User: How does a small protein grip a surface where greasy side chains lie among charged and polar ones, so that covering the former risks stripping water from the latter? The target is the endoribonuclease YbeY from the Parcubacteria group, and the design is a 68-residue minibinder.

Target: MPPFTLSTTIKNYPKQIPYETIKNDILGKRYSLSFTLVGKNRAQKINQTTRKKDYAPNVLSFPLDINCGEIVLCPEVARPEAKDFSLTKDGYIAFLFIHGLLHLKGYDHGDTMEKLERRYVSKYSLV

Starting binder: RRRPRRWRRVRALIVYPDGTIAAAELTISPADAERVDPDDGDALDLLVPSPDGSTLEPAVVLPLVFLQ

Predicted structure:
């Protein structure tokens, strides 16, 4: 399995963010990650089916096997939310990607996860 | 005029009846492929191999992207 795959049904997403480098930093090079960018309708259907929620999420993480996972991210949902976090649209998408990686690493929402998120955002100068 | 419709390969999430989630590459029919075009996120109800591969069972297939 490849260590990192980026797939997309959408054209407009931040291409300058070093997704694979960040993935390797958080999960390690031996972790196999598939990162998929989707539109709002597909994100909503995935959330409805997997979590029974009727909205389109900004990001979802799926641990699939030991050292294997999927992150599904919806830039269409994410971009309008960026201002609420004082980030650029691209910075917020990178932040959500980091958020998804930390979930795959086993963290839950809370102070520890928030500190790690801030650390990685700072490390890669995301904003 | 009409182009030949083809079976398509997709990468998808598979949600089994017990709630287990897996990922796989599947080949889906032309009719199913039309329901899951790039901008439409329809789920498919398909018979797929069980996680251990011993049986076929109904599952919800959530296509992520078309391959190739």
């Amino acid at each position: 399995m490849p260590p990192f795959t980026l797939s997309t049904t959408i054209k407009n997403y931040p291409k300058q963010i070093p997704y694979e480098t960040i993935k390797n930093d958080i999960l390690g090079k031996r972790y196999s990650l598939s990162f998929t960018l989707v539109g709002k309708n597909r994100a909503q259907k995935i959330n409805q089916t997997t979590r029974k929620k009727d909205y389109a999420p900004n990001v979802l993480s799926f641990p699939l096997d030991i050292n294997c996972g999927e992150i599904v991210l919806c830039p269409e949902v994410a971009r309008p939310e960026a201002k609420d976090f004082s980030l650029t649209k691209d910075g917020y998408i990178a932040f959500l990607f980091i958020h998804g990686l930390l979930h795959l690493k086993g963290y839950d929402h809370g102070d520890t996860m928030e500190k790690l998120e801030r650390r990685y955002v700072s490390k890669y100068s995301l904003v | 005029r009409r182009r030949p419709r083809r079976w398509r390969r997709v990468r998808a999430l598979i949600v089994y009846p017990d709630g287990t989630i897996a990922a796989a590459e599947l080949t889906i029919s032309p009719a199913d492929a039309e329901r899951v075009d790039p901008d439409d996120g329809d789920a498919l109800d398909l018979l797929v191999p069980s996680p251990d591969g011993s049986t076929l069972e109904p599952a919800v297939v959530l296509p992520l992207v078309f391959l190739q």

Advisor: It needs both close nonpolar fit and partners for the polar groups it buries. All structures and binding effects here are computed, not measured.

User: How does the L62I, L64K variant bind compared with the start?

Advisor: Far more weakly, by prediction, with no reliable pose. In the binder's fourth strand, L62 lies against target K45, I46 and T49, and L64 against target E70. Altered branching or a buried charge could spoil that fit.

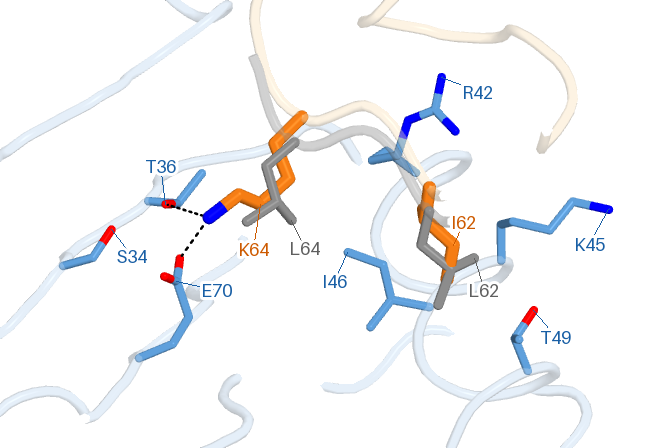
L62I and L64K near target K45, I46, T49 and E70, with old side chains gray, new ones orange and target residues blue. Each close-up shows one of several predicted models, with close polar atoms joined by dashes; some don't hold up in repeat predictions, and the text doesn't count them.

User: Is V15N with V36D a stronger binder or a weaker one?

Advisor: A far weaker one in the model, which cannot place it confidently. Binder V15, in the first strand, touches target T49, and the backbone of helical V36 hydrogen-bonds to target R42. Either polar replacement may disrupt packing.

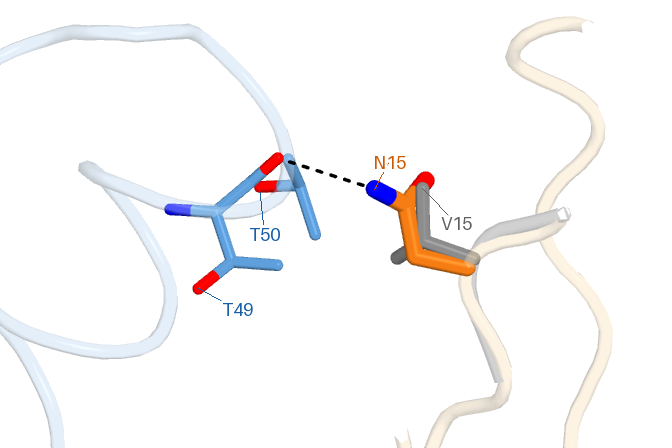
V15N beside target T49 and T50.

User: How would you categorise L13P?

Advisor: As strongly affinity-reducing in the prediction. Binder L13 rests on target F62, and proline leaves no dependable pose, plausibly because it removes that nonpolar contact and a backbone NH from the first strand.

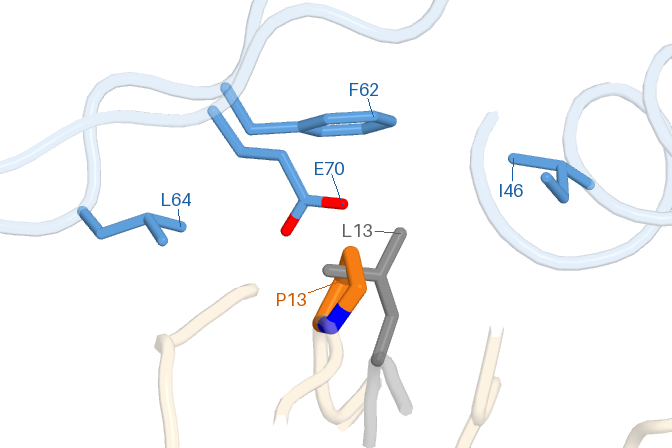
L13P near target I46, F62, L64 and E70.

User: Does L13S with D39S strengthen or weaken binding?

Advisor: It is predicted to weaken it greatly, leaving the pose uncertain. Serine cannot cover target F62 as leucine does, which fits the proline result, though changing binder D39, a loop residue grazing target N41 and R42, may contribute.

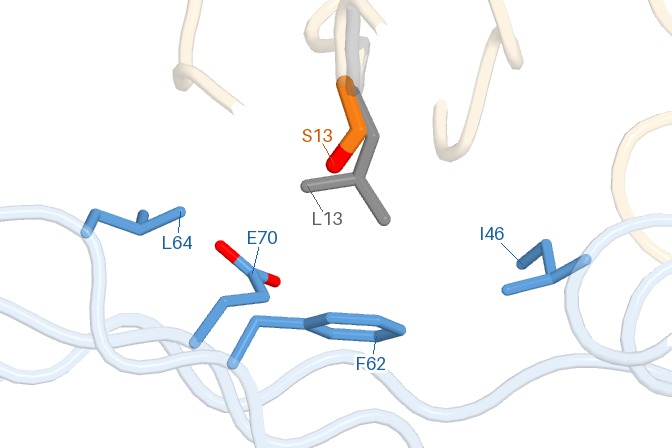
L13S, overlaid on the earlier pose, near target I46, F62, L64 and E70.

User: How does D37N compare with the running best?

Advisor: Its predicted binding is about the same. This binder loop residue hydrogen-bonds to target R42 through its backbone either way, so its charge seems dispensable.

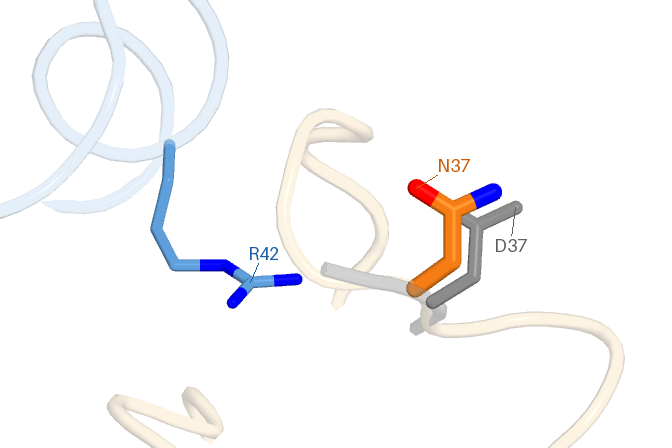
D37N beside target R42.

User: Stronger or weaker with L62M and P63G?

Advisor: Much weaker, as modelled, without a trustworthy pose. Binder L62 fits against the target helix, while P63 only brushes target R42. Both replacements are more flexible, and either could be responsible.

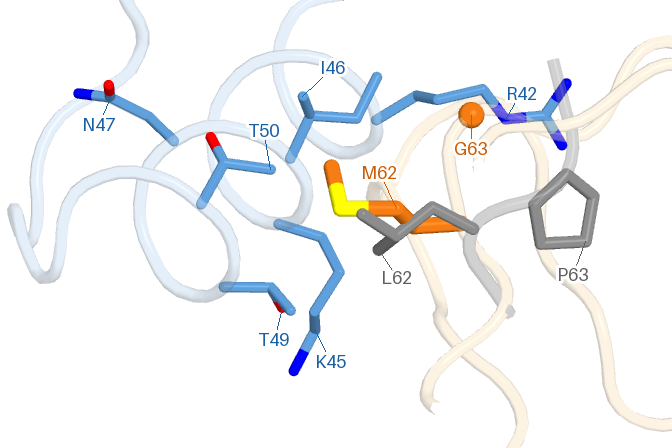
L62M and P63G, overlaid on the earlier pose, near target R42, K45, I46 and T49.

User: Which category fits L62G?

Advisor: Sharply affinity-reducing, by prediction. Glycine removes the side chain covering target K45, I46 and T49, and no convincing pose remains. This lone mutation suggests that the leucine is an anchor.

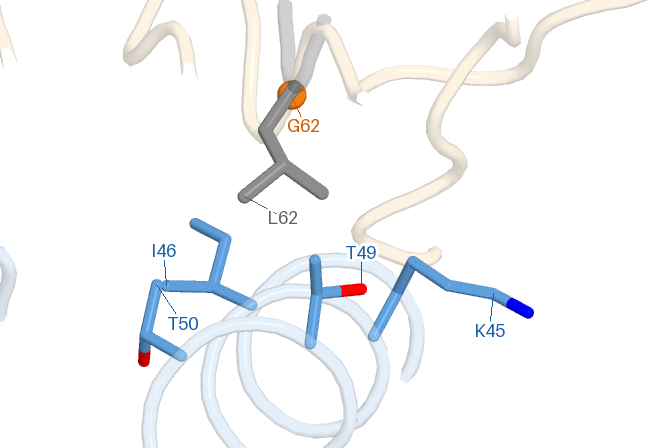
L62G, overlaid on the earlier pose, near target K45, I46, T49 and T50.

User: What does P38D do to binding?

Advisor: It is predicted to strengthen it, and becomes the running best. The binder's loop proline hardly reaches target T9 and R42. Aspartate's backbone hydrogen-bonds to R42, replacing the bond from binder D37, while binder D39 gains a bond to the backbone of target G39. Removing proline's ring may let the loop settle.

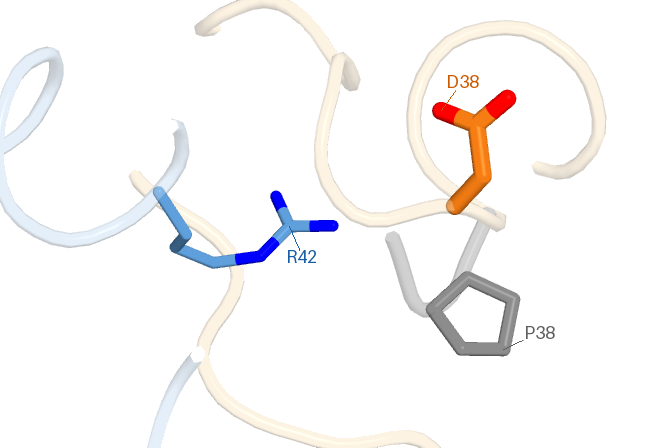
P38D beside target R42.

User: How does E57L bind against that new reference?

Advisor: About equally in the model, so it is not kept. Neither side chain at this fourth-strand position steadily touches the target. A salt bridge appears between binder D42 and target K45, without evident benefit.

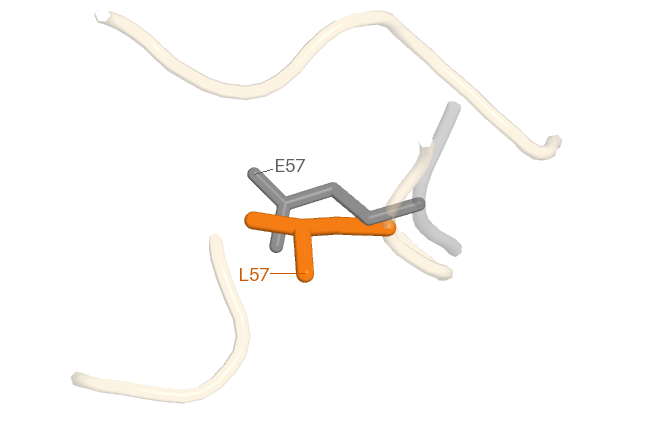
E57L, with no target residue close enough to draw.

User: Is P63G alone stronger or weaker?

Advisor: Far weaker by prediction, with no secure pose. Proline's slight contact with target R42 doesn't explain this. Glycine may loosen the strand between binder L62 and L64.

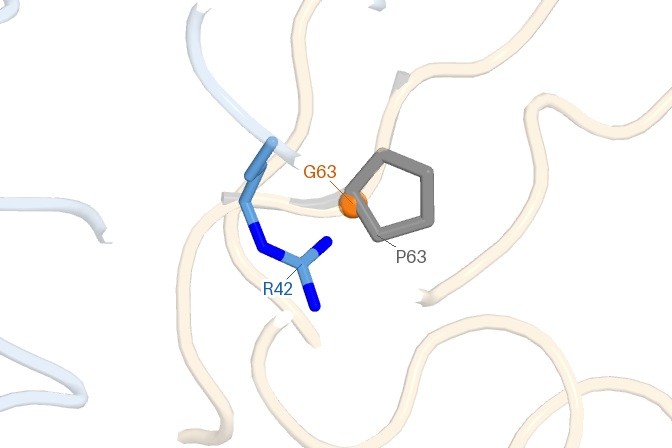
P63G beside target R42.

User: How do you classify D42F with L64A?

Advisor: As heavily affinity-reducing in the model. Binder loop residue 42 loses its light touch on target K45. Residue 64 trades packing on target E70 for a backbone bond to target R42, and binder D38 and D39 lose their bonds to target R42 and G39. Both regions suffer, so blame cannot be assigned.

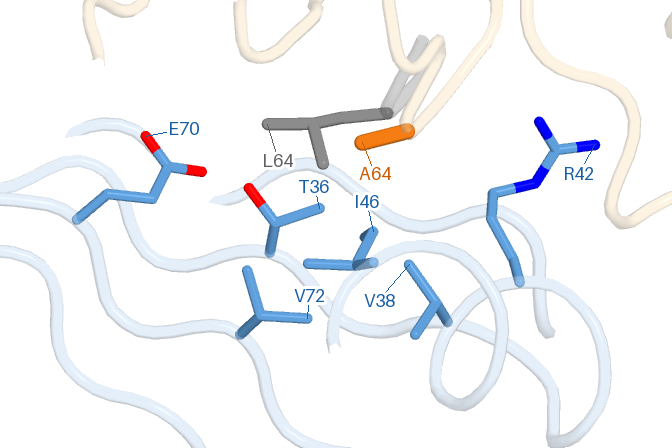
L64A near target T36, V38, R42, I46, E70 and V72.

User: Does V36A with P63V help or hurt?

Advisor: It is predicted to strengthen binding, and both mutations carry forward. Binder A36 retains the backbone bond to target R42, and V63 adds another. Binder D39 also bonds to R42's backbone, and binder A23 meets target L64, though contacts with target K45 and T8 are lost. Valine suits strands, and unlike glycine may keep this one ordered, but its share is not isolated.

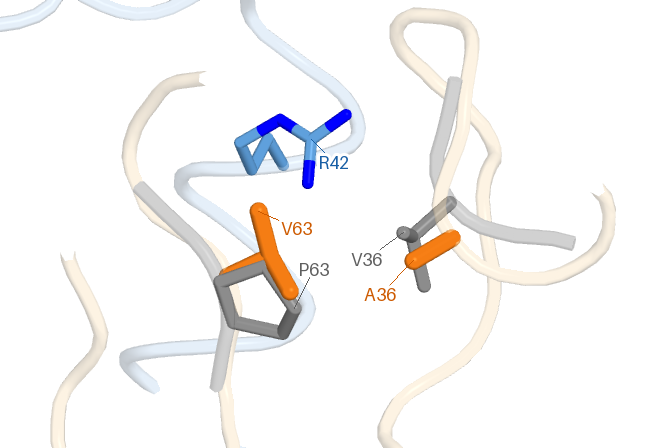
V36A and P63V around target R42.

User: How does D39L with G41A compare?

Advisor: It is modelled to bind more tightly, and becomes the running best. In the binder loop, L39 replaces aspartate's several hydrogen bonds with one from its backbone to target N41. A41 packs against target N41 and R42, where glycine had a backbone bond to target K45. Binder D38 now forms a salt bridge with R42, so a better-seated loop may outweigh the lost bonds.

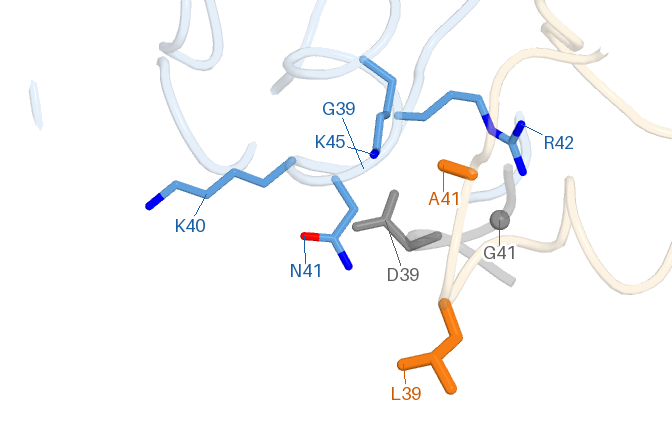
D39L and G41A near target G39, K40, N41, R42 and K45.

User: Is D38E with D40T stronger or weaker?

Advisor: Neither; predicted binding is equivalent, and the running best stands. Binder E38 keeps the salt bridge to target R42 and adds bonds to target G39 and N41, while position 40 still only skims target K45. Extra hydrogen bonds may merely replace those made with water.

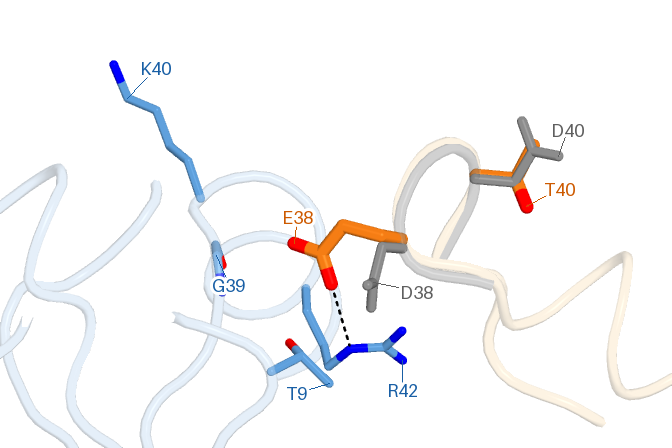
D38E and D40T near target T9, G39, K40 and R42.

User: What category does A36V with A41G fall in?

Advisor: Affinity-reducing, by prediction. Both restored residues only graze the target, and binder D38, L39 and V63 lose their bonds to target R42 or N41. At least one alanine seems to help seat the loop.

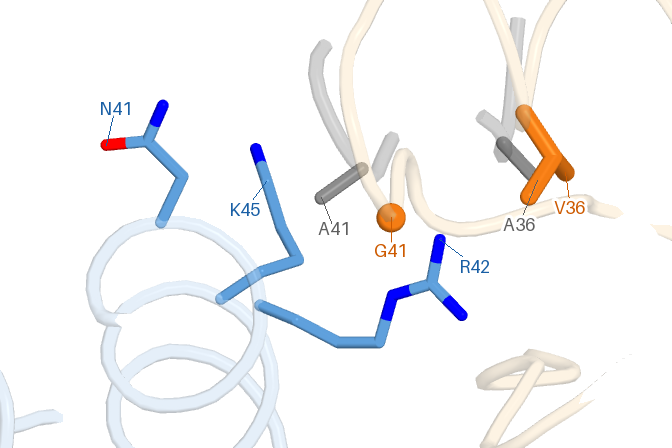
A36V and A41G near target N41, R42 and K45.

User: Does I21L with A41Q strengthen or weaken binding?

Advisor: It is predicted to weaken it considerably. In the binder's second strand, L21 keeps target F62 but loses T50. Q41 still packs on target N41 and R42 and adds a hydrogen bond, yet binder L39, D42 and V60 lose contacts. Either mutation could be shifting the fit.

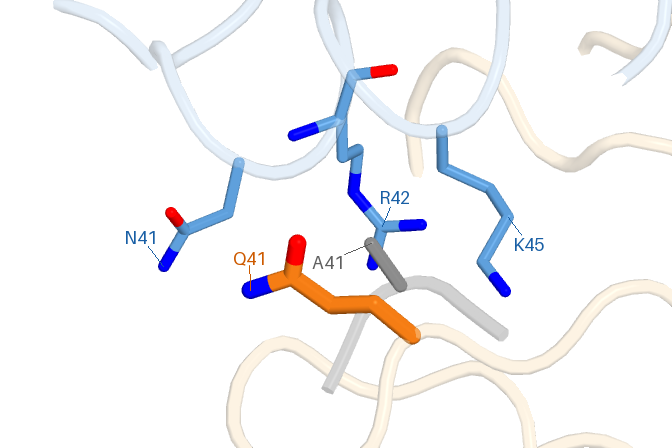
A41Q near target N41, R42 and K45.

User: How does A41K with A43L bind?

Advisor: Far more weakly in the model. Binder K41 loses alanine's packing, neighbouring L43 scarcely reaches target K45 and T49, and the salt bridges from binder D38 and D42 disappear. Added bulk, or positive charge near target R42 and K45, may displace the loop.

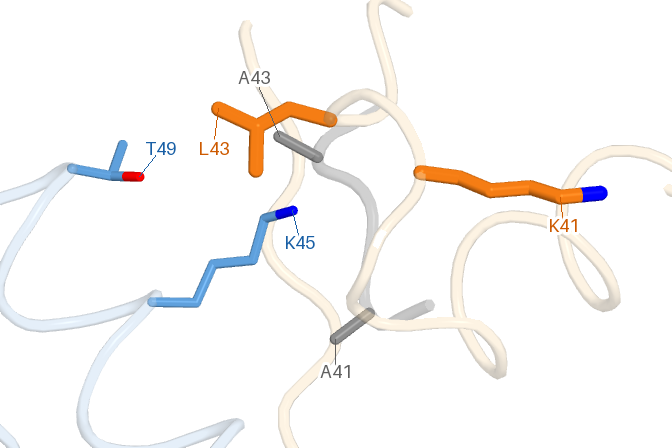
A41K and A43L near target K45 and T49, with the old binder overlaid on the new pose.

User: Stronger or weaker with L64F?

Advisor: Much weaker, as predicted, with no credible pose. Binder L64 packs against target E70, and a rigid aromatic ring probably fits that space poorly. Lysine and alanine also fared badly here, though alongside other mutations.

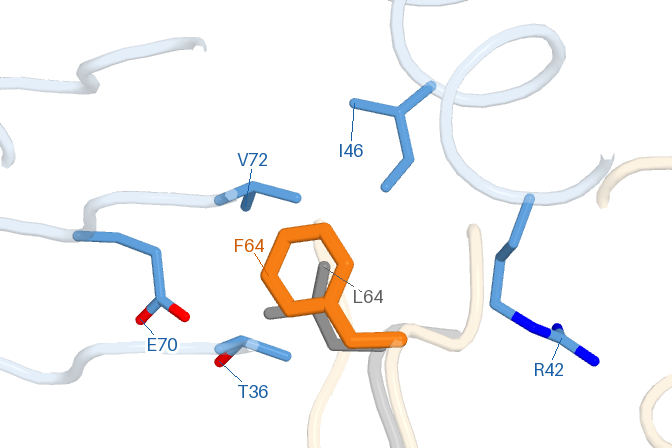
L64F near target T36, R42, I46, E70 and V72.

User: How would you class L39M?

Advisor: As affinity-neutral by prediction, so leucine stays. The bond to target N41 uses the binder's backbone and survives the swap. A new bond from binder R11 to target S7 brings no clear gain.

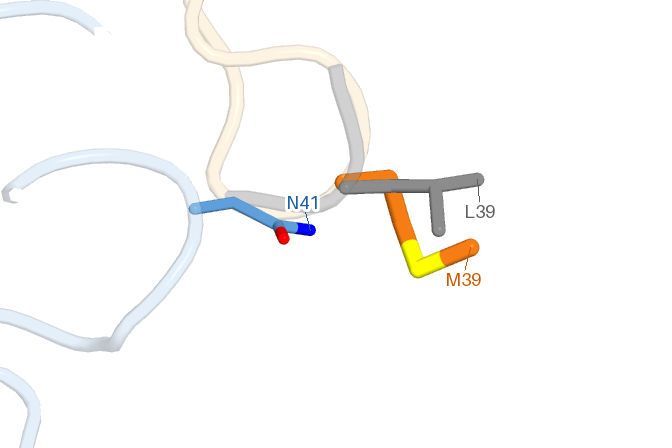
L39M beside target N41.

User: Which design is best overall?

Advisor: The one carrying V36A, P38D, D39L, G41A and P63V. It is predicted to bind far better than the start, with a confidently modelled interface.

Final binder: RRRPRRWRRVRALIVYPDGTIAAAELTISPADAERADDLDADALDLLVPSPDGSTLEPAVVLVLVFLQ

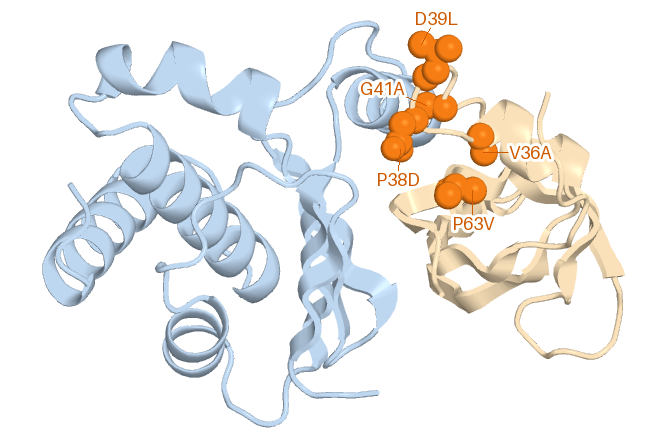
The final complex, with the target pale blue, the binder pale orange and side chains that differ from the start as orange spheres.

User: What does this target want from a binder?

Advisor: The predictions favor aliphatic side chains on the binder's strands: L13 and I21 on target F62, L62 against target K45, I46 and T49, and L64 against target E70. Binder R11 also pairs with E70, though it is never varied.

Target R42 is the polar hub, taking backbone hydrogen bonds from binder positions 36, 37 and 63 and a salt bridge from an acid at 38. Binder D42 pairs with target K45. The favored design has small alanines at 36 and 41 and valine at 63, while 37, 39 and 57 tolerate the swaps tried.

The predictions argue against proline at binder position 13, glycine at 62 or 63, and phenylalanine at 64. Less certainly, since the evidence comes from paired mutations, they disfavor serine at 13 and long side chains at 41.